Designing a minibinder against (R)-mandelonitrile lyase

Our target is the (R)-mandelonitrile lyase of Streptomyces lydicus, or possibly one domain of it. The site is made largely of beta strands and their neighboring loops.

The target sequence: MELLPKTPTTRGPAGLFTGDVWFDQVYAVQGPSRARLNVVRCSPCARTAWHTHTVGQTLHVTEGIGLVQSRGGELIVMRPGDTVHTPPGEWRWHGAAPDHFMTHLALWEGSAPDRGPETQWGEHVTDGEYRAHLPAHGYNLSGCTTPADLGQGLPLGQEIADGDVDLRVAGISCQPRWSAAAARCRVEAWAPSCSLLVYGSPGDRAVRCW

We start from this 77-residue minibinder: MSENKKFSQDFEIPEERVDLLLEAARLFFEEKPEAMKTNPVGSVALLVEHIEESDESDPEKVAKEFLKNYDKLMNAV

Modelled complex:
Amino acid sequence: MELLPKTPTTRGPAGLFTGDVWFDQVYAVQGPSRARLNVVRCSPCARTAWHTHTVGQTLHVTEGIGLVQSRGGELIVMRPGDTVHTPPGEWRWHGAAPDHFMTHLALWEGSAPDRGPETQWGEHVTDGEYRAHLPAHGYNLSGCTTPADLGQGLPLGQEIADGDVDLRVAGISCQPRWSAAAARCRVEAWAPSCSLLVYGSPGDRAVRCW
Amino acid sequence: MSENKKFSQDFEIPEERVDLLLEAARLFFEEKPEAMKTNPVGSVALLVEHIEESDESDPEKVAKEFLKNYDKLMNAV
Repeated sequence: MELLPKTPTTRGPAGLFTGDVWFDQVYAVQGPSRARLNVVRCSPCARTAWHTHTVGQTLHVTEGIGLVQSRGGELIVMRPGDTVHTPPGEWRWHGAAPDHFMTHLALWEGSAPDRGPETQWGEHVTDGEYRAHLPAHGYNLSGCTTPADLGQGLPLGQEIADGDVDLRVAGISCQPRWSAAAARCRVEAWAPSCSLLVYGSPGDRAVRCW
Repeated sequence: MSENKKFSQDFEIPEERVDLLLEAARLFFEEKPEAMKTNPVGSVALLVEHIEESDESDPEKVAKEFLKNYDKLMNAV
């Protein structure tokens, strides 16, 4: 028996989340157990991108008011003490209500090192998608409005559709900008084939297909 | 045969950090090839964010630190 050390709380990356999300990895896979347990805290309107867990996942709300929705399904409002189980392969998002913080436990299983991914991430949940079902639950749509879209992050990637075999990063290319101290870069990937990226501009850099 | 799917993302990075990104990405995908198969574009987006939050300039150290955090970030929820 051991008291596990606390690790610093992690800020959820903008690539996976909209708005302010923080999480603690409470228990990570330690063989022979494959259990994972996280504590996830969302500010009002903050949420995950669309995602799925290979072995499914269970959410348990401890504070505030949460929202969860499967692709093509109804919005579920979660309150402290509520438990929501999502079956393997089901795509969904979850986050905080417009007017409350939300804290939940996330319980699922990790993959063995030689298995595929435990989690696949899709596109961000747009403000339109987030708001679409809120009036049916009595929410005022003005609660998450800003002069710009609230918490729009960069897309993490695309859902891997049935029939896809393998993706390859074809390359990363960067072009200097004469009017700024930043380079404009692009990452590209194709399936089932890979090709060398060729750039014609002076100063361009590229990495060949891996 | 199906049409090839193409995935791409544009981003900006300080010009002096471009070589760091390219070499760190190469080292990361060599060590974690399954990331190439399942989420190559997203993995690069996370690496870019990692680089933006760090002042480290050694590609090997950047890739190693990102590898430590990759599974945690991908399994945040």

The binder's short strand pairs with the target around C185 and V187, its helices lie against the surrounding surface, and its tail reaches a pocket lined by the target's F17, H51, H94 and W121. Every structure and every binding outcome here is computed rather than measured. Each trial mutates the current lead, which at first is the starting design.

Trial 1. If we introduce Q9K+E15A+D19E, the predicted verdict for binding is no change. In the binder's strand, K9 keeps its backbone hydrogen bond to target V187. In the first helix, A15 loses target P176 but keeps its backbone bond to A181, and E19 preserves the salt bridge with target R205. Backbone pairing and charge survive, which may explain the tie.

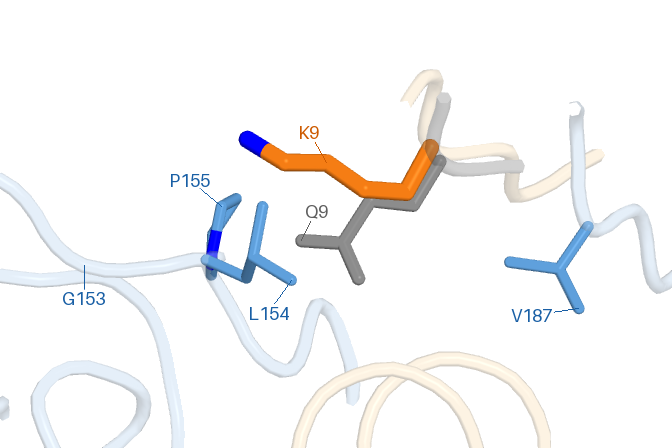
Q9K beside target L154, P155 and V187, with the old side chain gray, the new one orange and target residues blue. In every panel, a dashed line is a polar contact in that particular model; the text counts only contacts that most of the models share.

Trial 2. Set against the current lead, F7L+E16N+N39K is indistinguishable in predicted binding. The binder's loop residue L7 still touches target L167 and bonds to the backbone of A189. Position 16 hardly meets the target in either form. The backbone of K39 gains a hydrogen bond to target E159, without evident benefit.

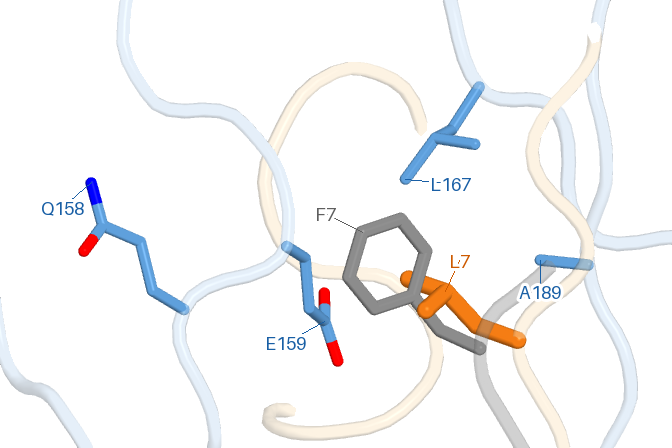
F7L with target Q158, E159, L167 and A189.

Trial 3. Introduced into this binder, F7W+E15Q+K37Y has no predicted effect on binding. The pose shifts, W7 moves onto target W190, and neither Q15 nor Y37 holds a lasting contact. Backbone bonds to the target's A181, V187 and A189 disappear, perhaps offset by gains such as a salt bridge from binder D71 to target R36.

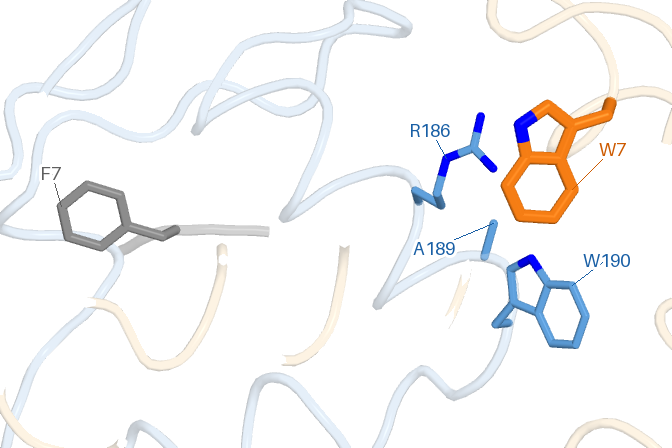
F7W with target R186, A189 and W190, the old binder laid onto the new pose.

Trial 4. For F7Y+Q9M+K37G, we compute unaltered binding. Y7 gives up target Q158 and L167, while M9 trades target L154 for V187, and both keep their backbone bonds. G37 removes a side chain that only grazed the target. The starting design remains the lead.

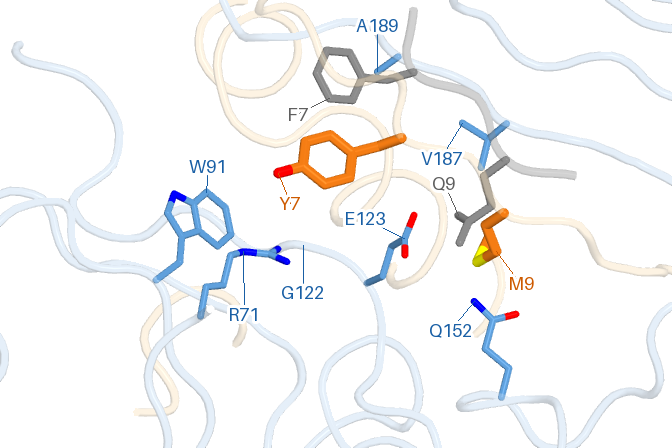
F7Y and Q9M with target residues including G122, E123, V187 and A189.

Trial 5. The predicted effect of G42K on affinity is beneficial. Glycine, in the binder's third helix, only brushed target L156. Lysine lies against target L16 and W121 and hydrogen-bonds to the backbones of G15 and G122. Its hydrocarbon stem probably fills vacant space while its tip finds polar partners. We carry G42K forward.

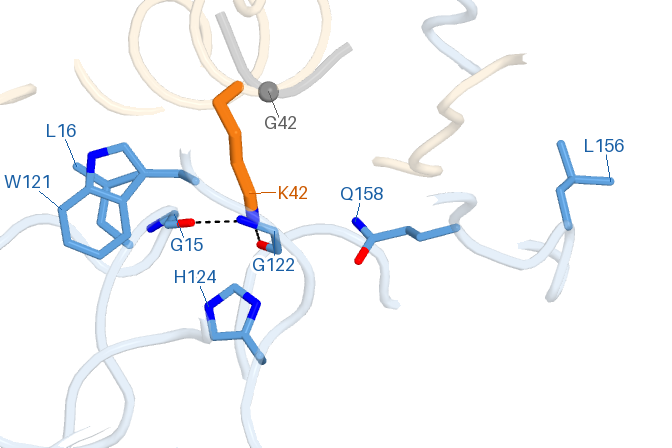
G42K with target G15, L16, W121 and G122.

Trial 6. Note that N39M is expected to leave the complex about as stable as before. This binder loop residue exchanges a hydrogen bond to the backbone of target W121 for nonpolar contact with the same residue. The trade appears even, so N39 stays.

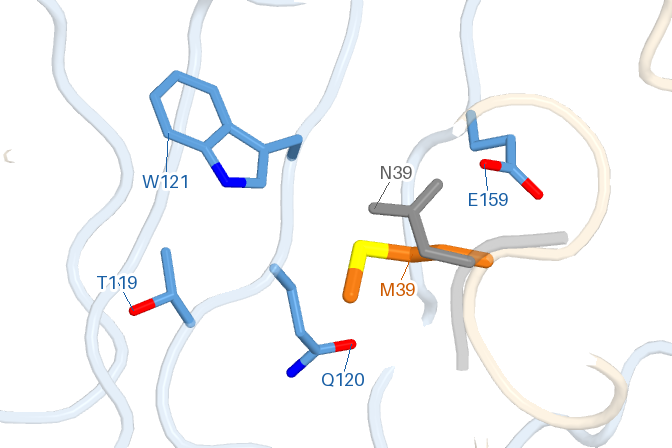
N39M with target T119, Q120 and W121.

Trial 7. If we introduce D10H+E49W+L73Q, the predicted verdict is severe impairment. The binder adopts a different pose, with strand position 10 moving from target L154 to D166. In the third helix, W49 still touches target P13 and A14 but loses glutamate's hydrogen bond to the A14 backbone. Q73 puts a polar group against target P13, where leucine offered a hydrophobic one. We cannot single out a cause.

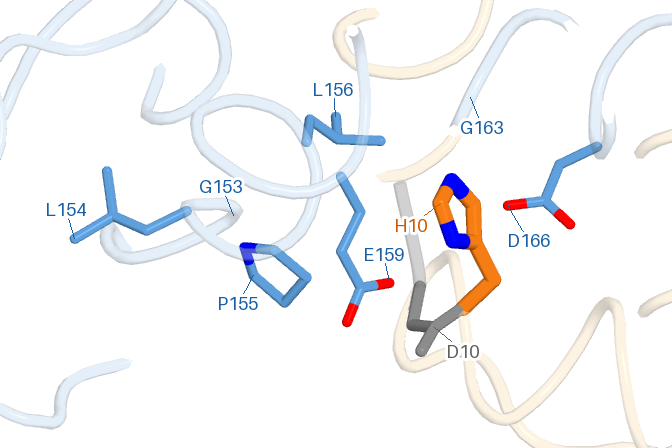
D10H with target residues including L154, E159 and D166.

Trial 8. Set against the current lead, Q9M+E49T+V77T is inferior in predicted binding. M9 adds contact with target P155 and V187, but the shorter T49 lets go of target P13 and A14. In the pocket, the binder's terminal T77 gains a hydrogen bond to target H94 while losing target V40, T48 and H51. A hydroxyl may be a poor replacement for valine's methyl here, though the loss at 49 could matter too.

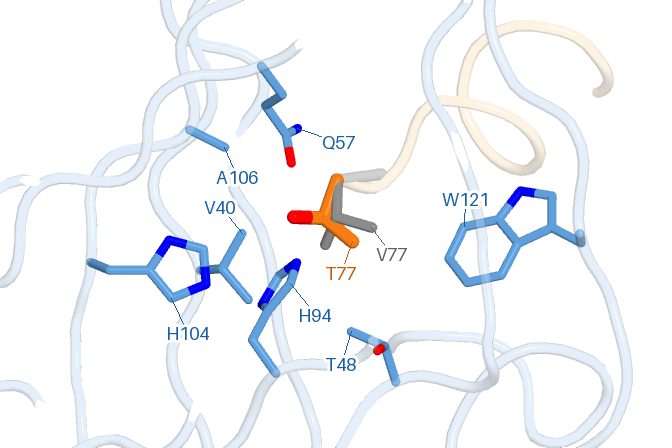
V77T with target V40, T48, H94 and W121.

Trial 9. Introduced into this binder, Q9R+E49D+V77P greatly impairs predicted binding. R9 preserves the strand pairing, and D49 keeps the bond to target A14 but loses contact with P13. P77 loses the target's F17, V40 and H94 and the hydrogen bond to H53, while binder N75 loses its bond to target N38. Proline's constrained backbone plausibly unseats the tail, although it is not tested alone.

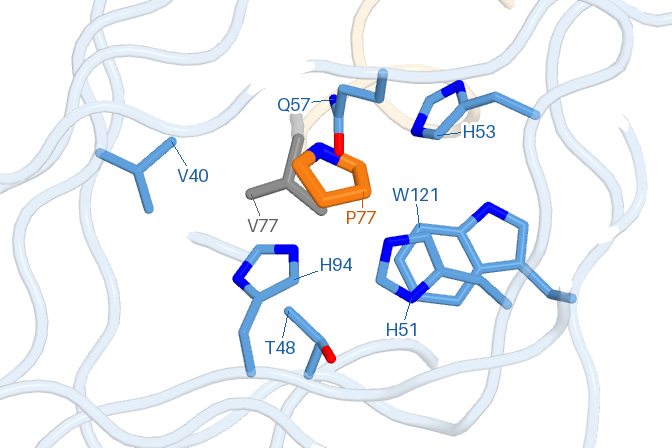
V77P with target V40, T48, H51, H53, H94 and W121.

Trial 10. For A25L+M36N+E49Q, we compute weaker binding. L25 touches target W210, as alanine did. In the second helix, N36 leaves target A170 and W210 for R168 and a hydrogen bond to the V169 backbone. Q49 keeps its bond to target A14 but sheds its charge and some packing. Losing methionine's hydrophobic contact may contribute, but these mutations are not separated.

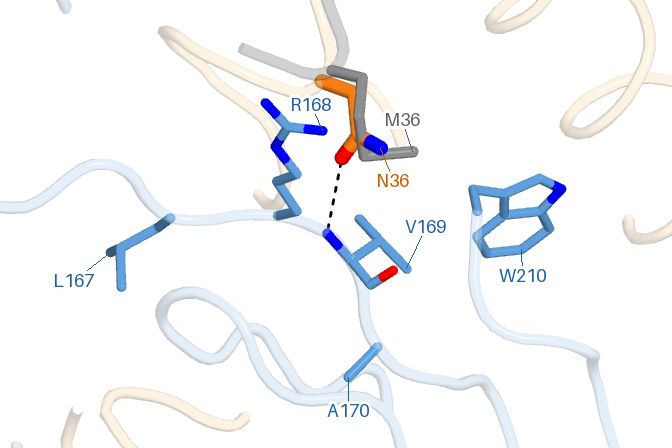
M36N with target R168, V169, A170 and W210.

Trial 11. The predicted effect of K42Y on affinity is detrimental. Tyrosine keeps target L16, W121 and the bond to G122, and even reaches L156. However, the bond to target G15 goes, as does the one from binder N39 to target W121. A bulky, rigid ring may fit this space less well than an aliphatic chain.

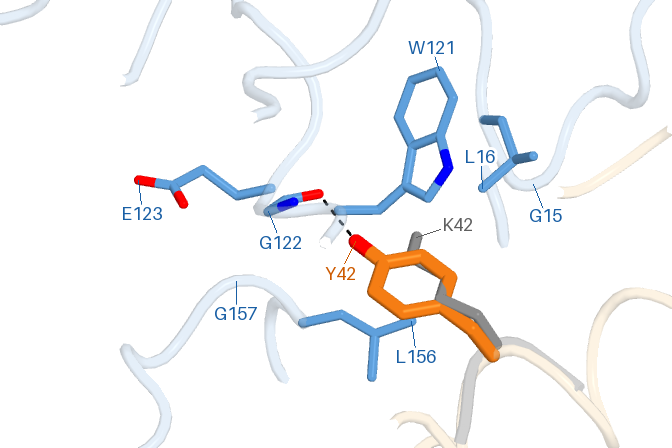
K42Y with target G15, L16, W121, G122 and L156.

Trial 12. Note that K5E+K6A+M74I is expected to strengthen the complex. Position 5, in the binder's opening loop, stays peripheral, and A6 gives up a salt bridge with target E188. I74, in the last helix, keeps methionine's packing and backbone bond with target W121. The mutated residues' own contacts do not explain the gain. It may come from a shift in pose, which brings binder F7 against target G122 and E123 and lets binder N39 bond to target T119. We carry all three forward.

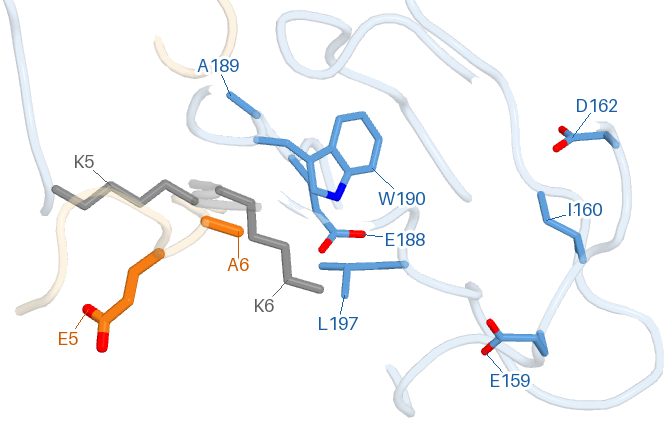
K6A and K5E with target residues including E188, A189 and W190.

Trial 13. If we introduce L22I, the predicted verdict is no change. This residue in the binder's first helix moves from target I172 to V207. Exchanging one hydrophobic contact for another seems to cost little, and we keep leucine.

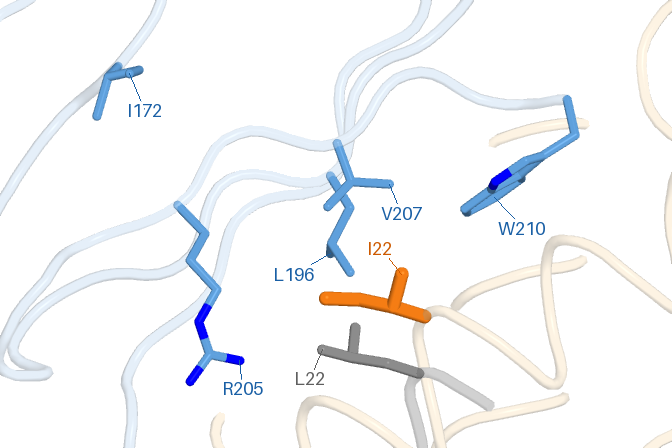
L22I with target I172, L196 and V207.

Trial 14. Set against the current lead, F7W is indistinguishable in predicted binding. The larger ring leaves target G122 and E123 for A189, and the backbone bond to A189 holds. Even new contacts from binder N4 to target R71 and W91 bring no clear advantage. Position 7 appears to tolerate several large side chains.

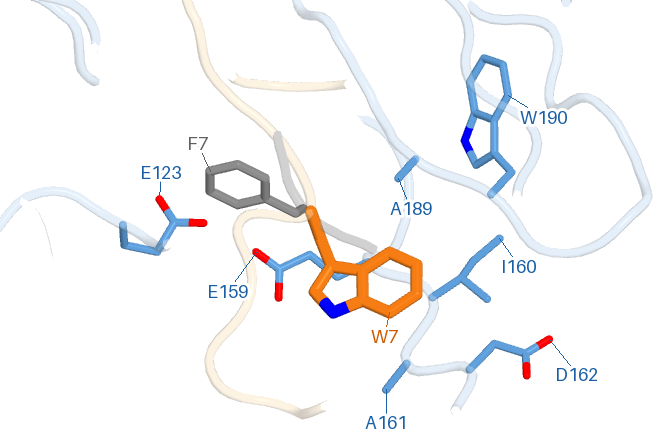
F7W with target E123, A189 and W190.

Trial 15. Introduced into this binder, E3T has no predicted effect on binding. Glutamate only skimmed target A191, and threonine makes no persistent contact. This end of the binder probably contributes little, and the lead stands.

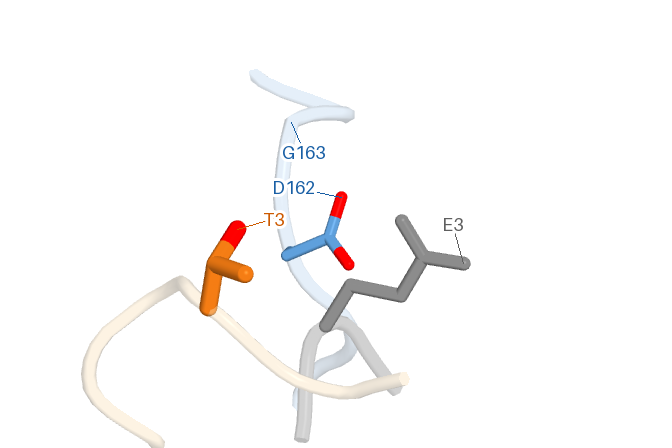
E3T with target D162 and G163, the old binder laid onto the new pose.

Trial 16. For Q9M+P40V+K42V, we compute tighter binding. M9 retains the backbone bond to target V187. At the start of the third helix, binder V40 meets target A189 and C194, where proline touched A170. V42 surrenders lysine's hydrogen bonds but stays against target L16 and W121, suggesting that aliphatic packing can suffice there. The credit belongs to the combination, and we carry it forward.

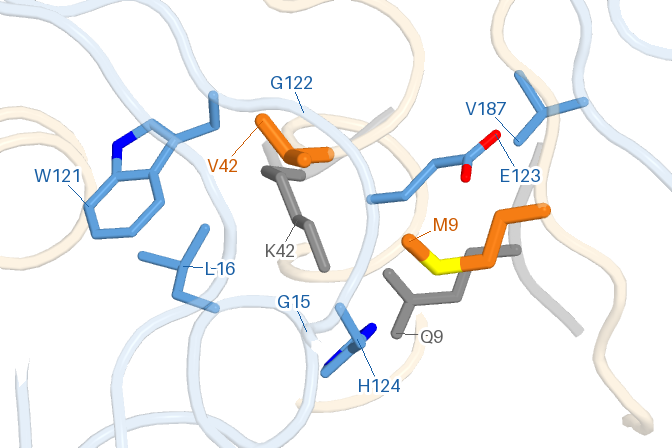
K42V and Q9M with target residues including L16, W121 and V187.

Trial 17. We expect no effect of E12Q on affinity. This residue of the binder's strand lay at the fringe of target A182 and A183, and as glutamine it touches target W178. Neither the charge nor the new contact seems important, so E12 stays.

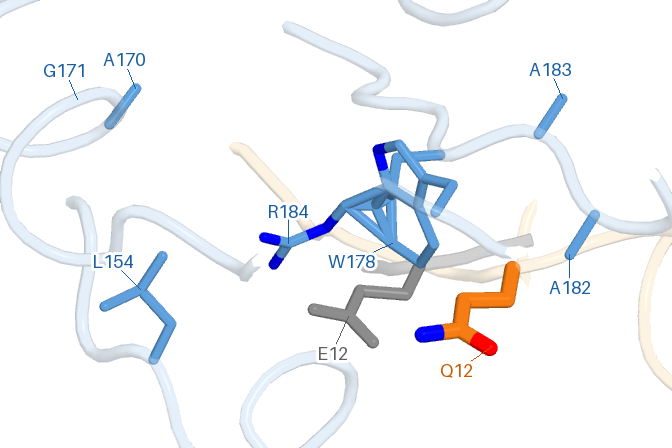
E12Q with target W178, A182 and A183.

Trial 18. Note that E15R+N39S+K72E is expected to weaken the complex greatly. R15 adds hydrogen bonds to the backbones of target P176 and S179, but S39 loses those to target T119 and W121. In the last helix, E72 keeps its bond to target T10 but loses Q25. The pose shifts, and binder D71 loses its salt bridge with target R36. Extra negative charge beside D71 and a loosened loop at 39 are both plausible causes.

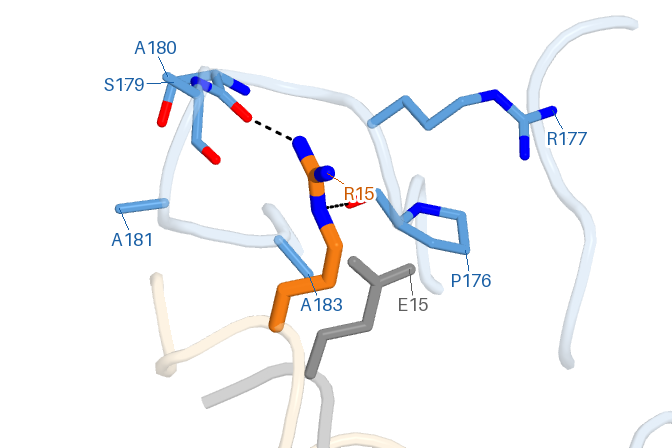
E15R with target P176, S179 and A181.

The best design is therefore the one from trial 16. It differs from the start by K5E+K6A+Q9M+P40V+G42V+M74I, is predicted to bind far better, and has a confidently modelled interface.

Its sequence: MSENEAFSMDFEIPEERVDLLLEAARLFFEEKPEAMKTNVVVSVALLVEHIEESDESDPEKVAKEFLKNYDKLINAV

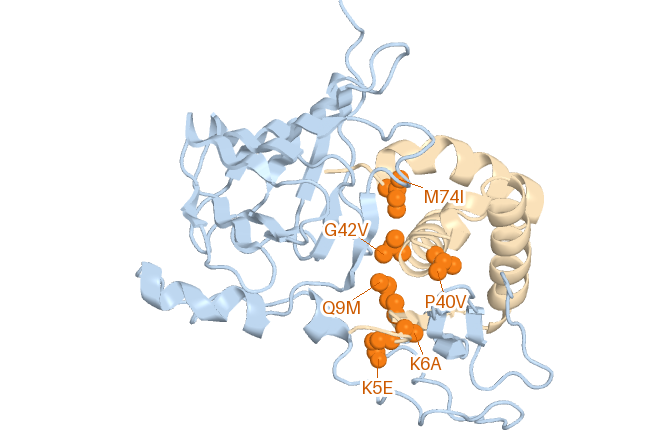
The final complex, with the target pale blue, the binder pale orange and side chains that differ from the start as orange spheres.

So what does this target want? The predictions favor a binder whose residues 7 to 15 make backbone bonds along the target's A181 to A189. Side chains at 7 and 9 can vary, while hydrophobic F11 rests on the target and acidic D10 and D19 meet its arginines. They favor an aliphatic side chain at binder position 42, lysine or valine, against target L16 and W121. The best model also has valine at 40 and isoleucine at 74, each gained as part of a combination.

They also favor keeping the binder's V77 in its pocket, E49 beside target P13 and A14, and M36, K72 and L73 as they are. That advice is less certain, because these residues change only alongside others. The clearest thing to avoid is tyrosine at 42, followed more tentatively by threonine or proline at 77 and an acid at 72. Extra contacts alone are no guarantee of better predicted binding.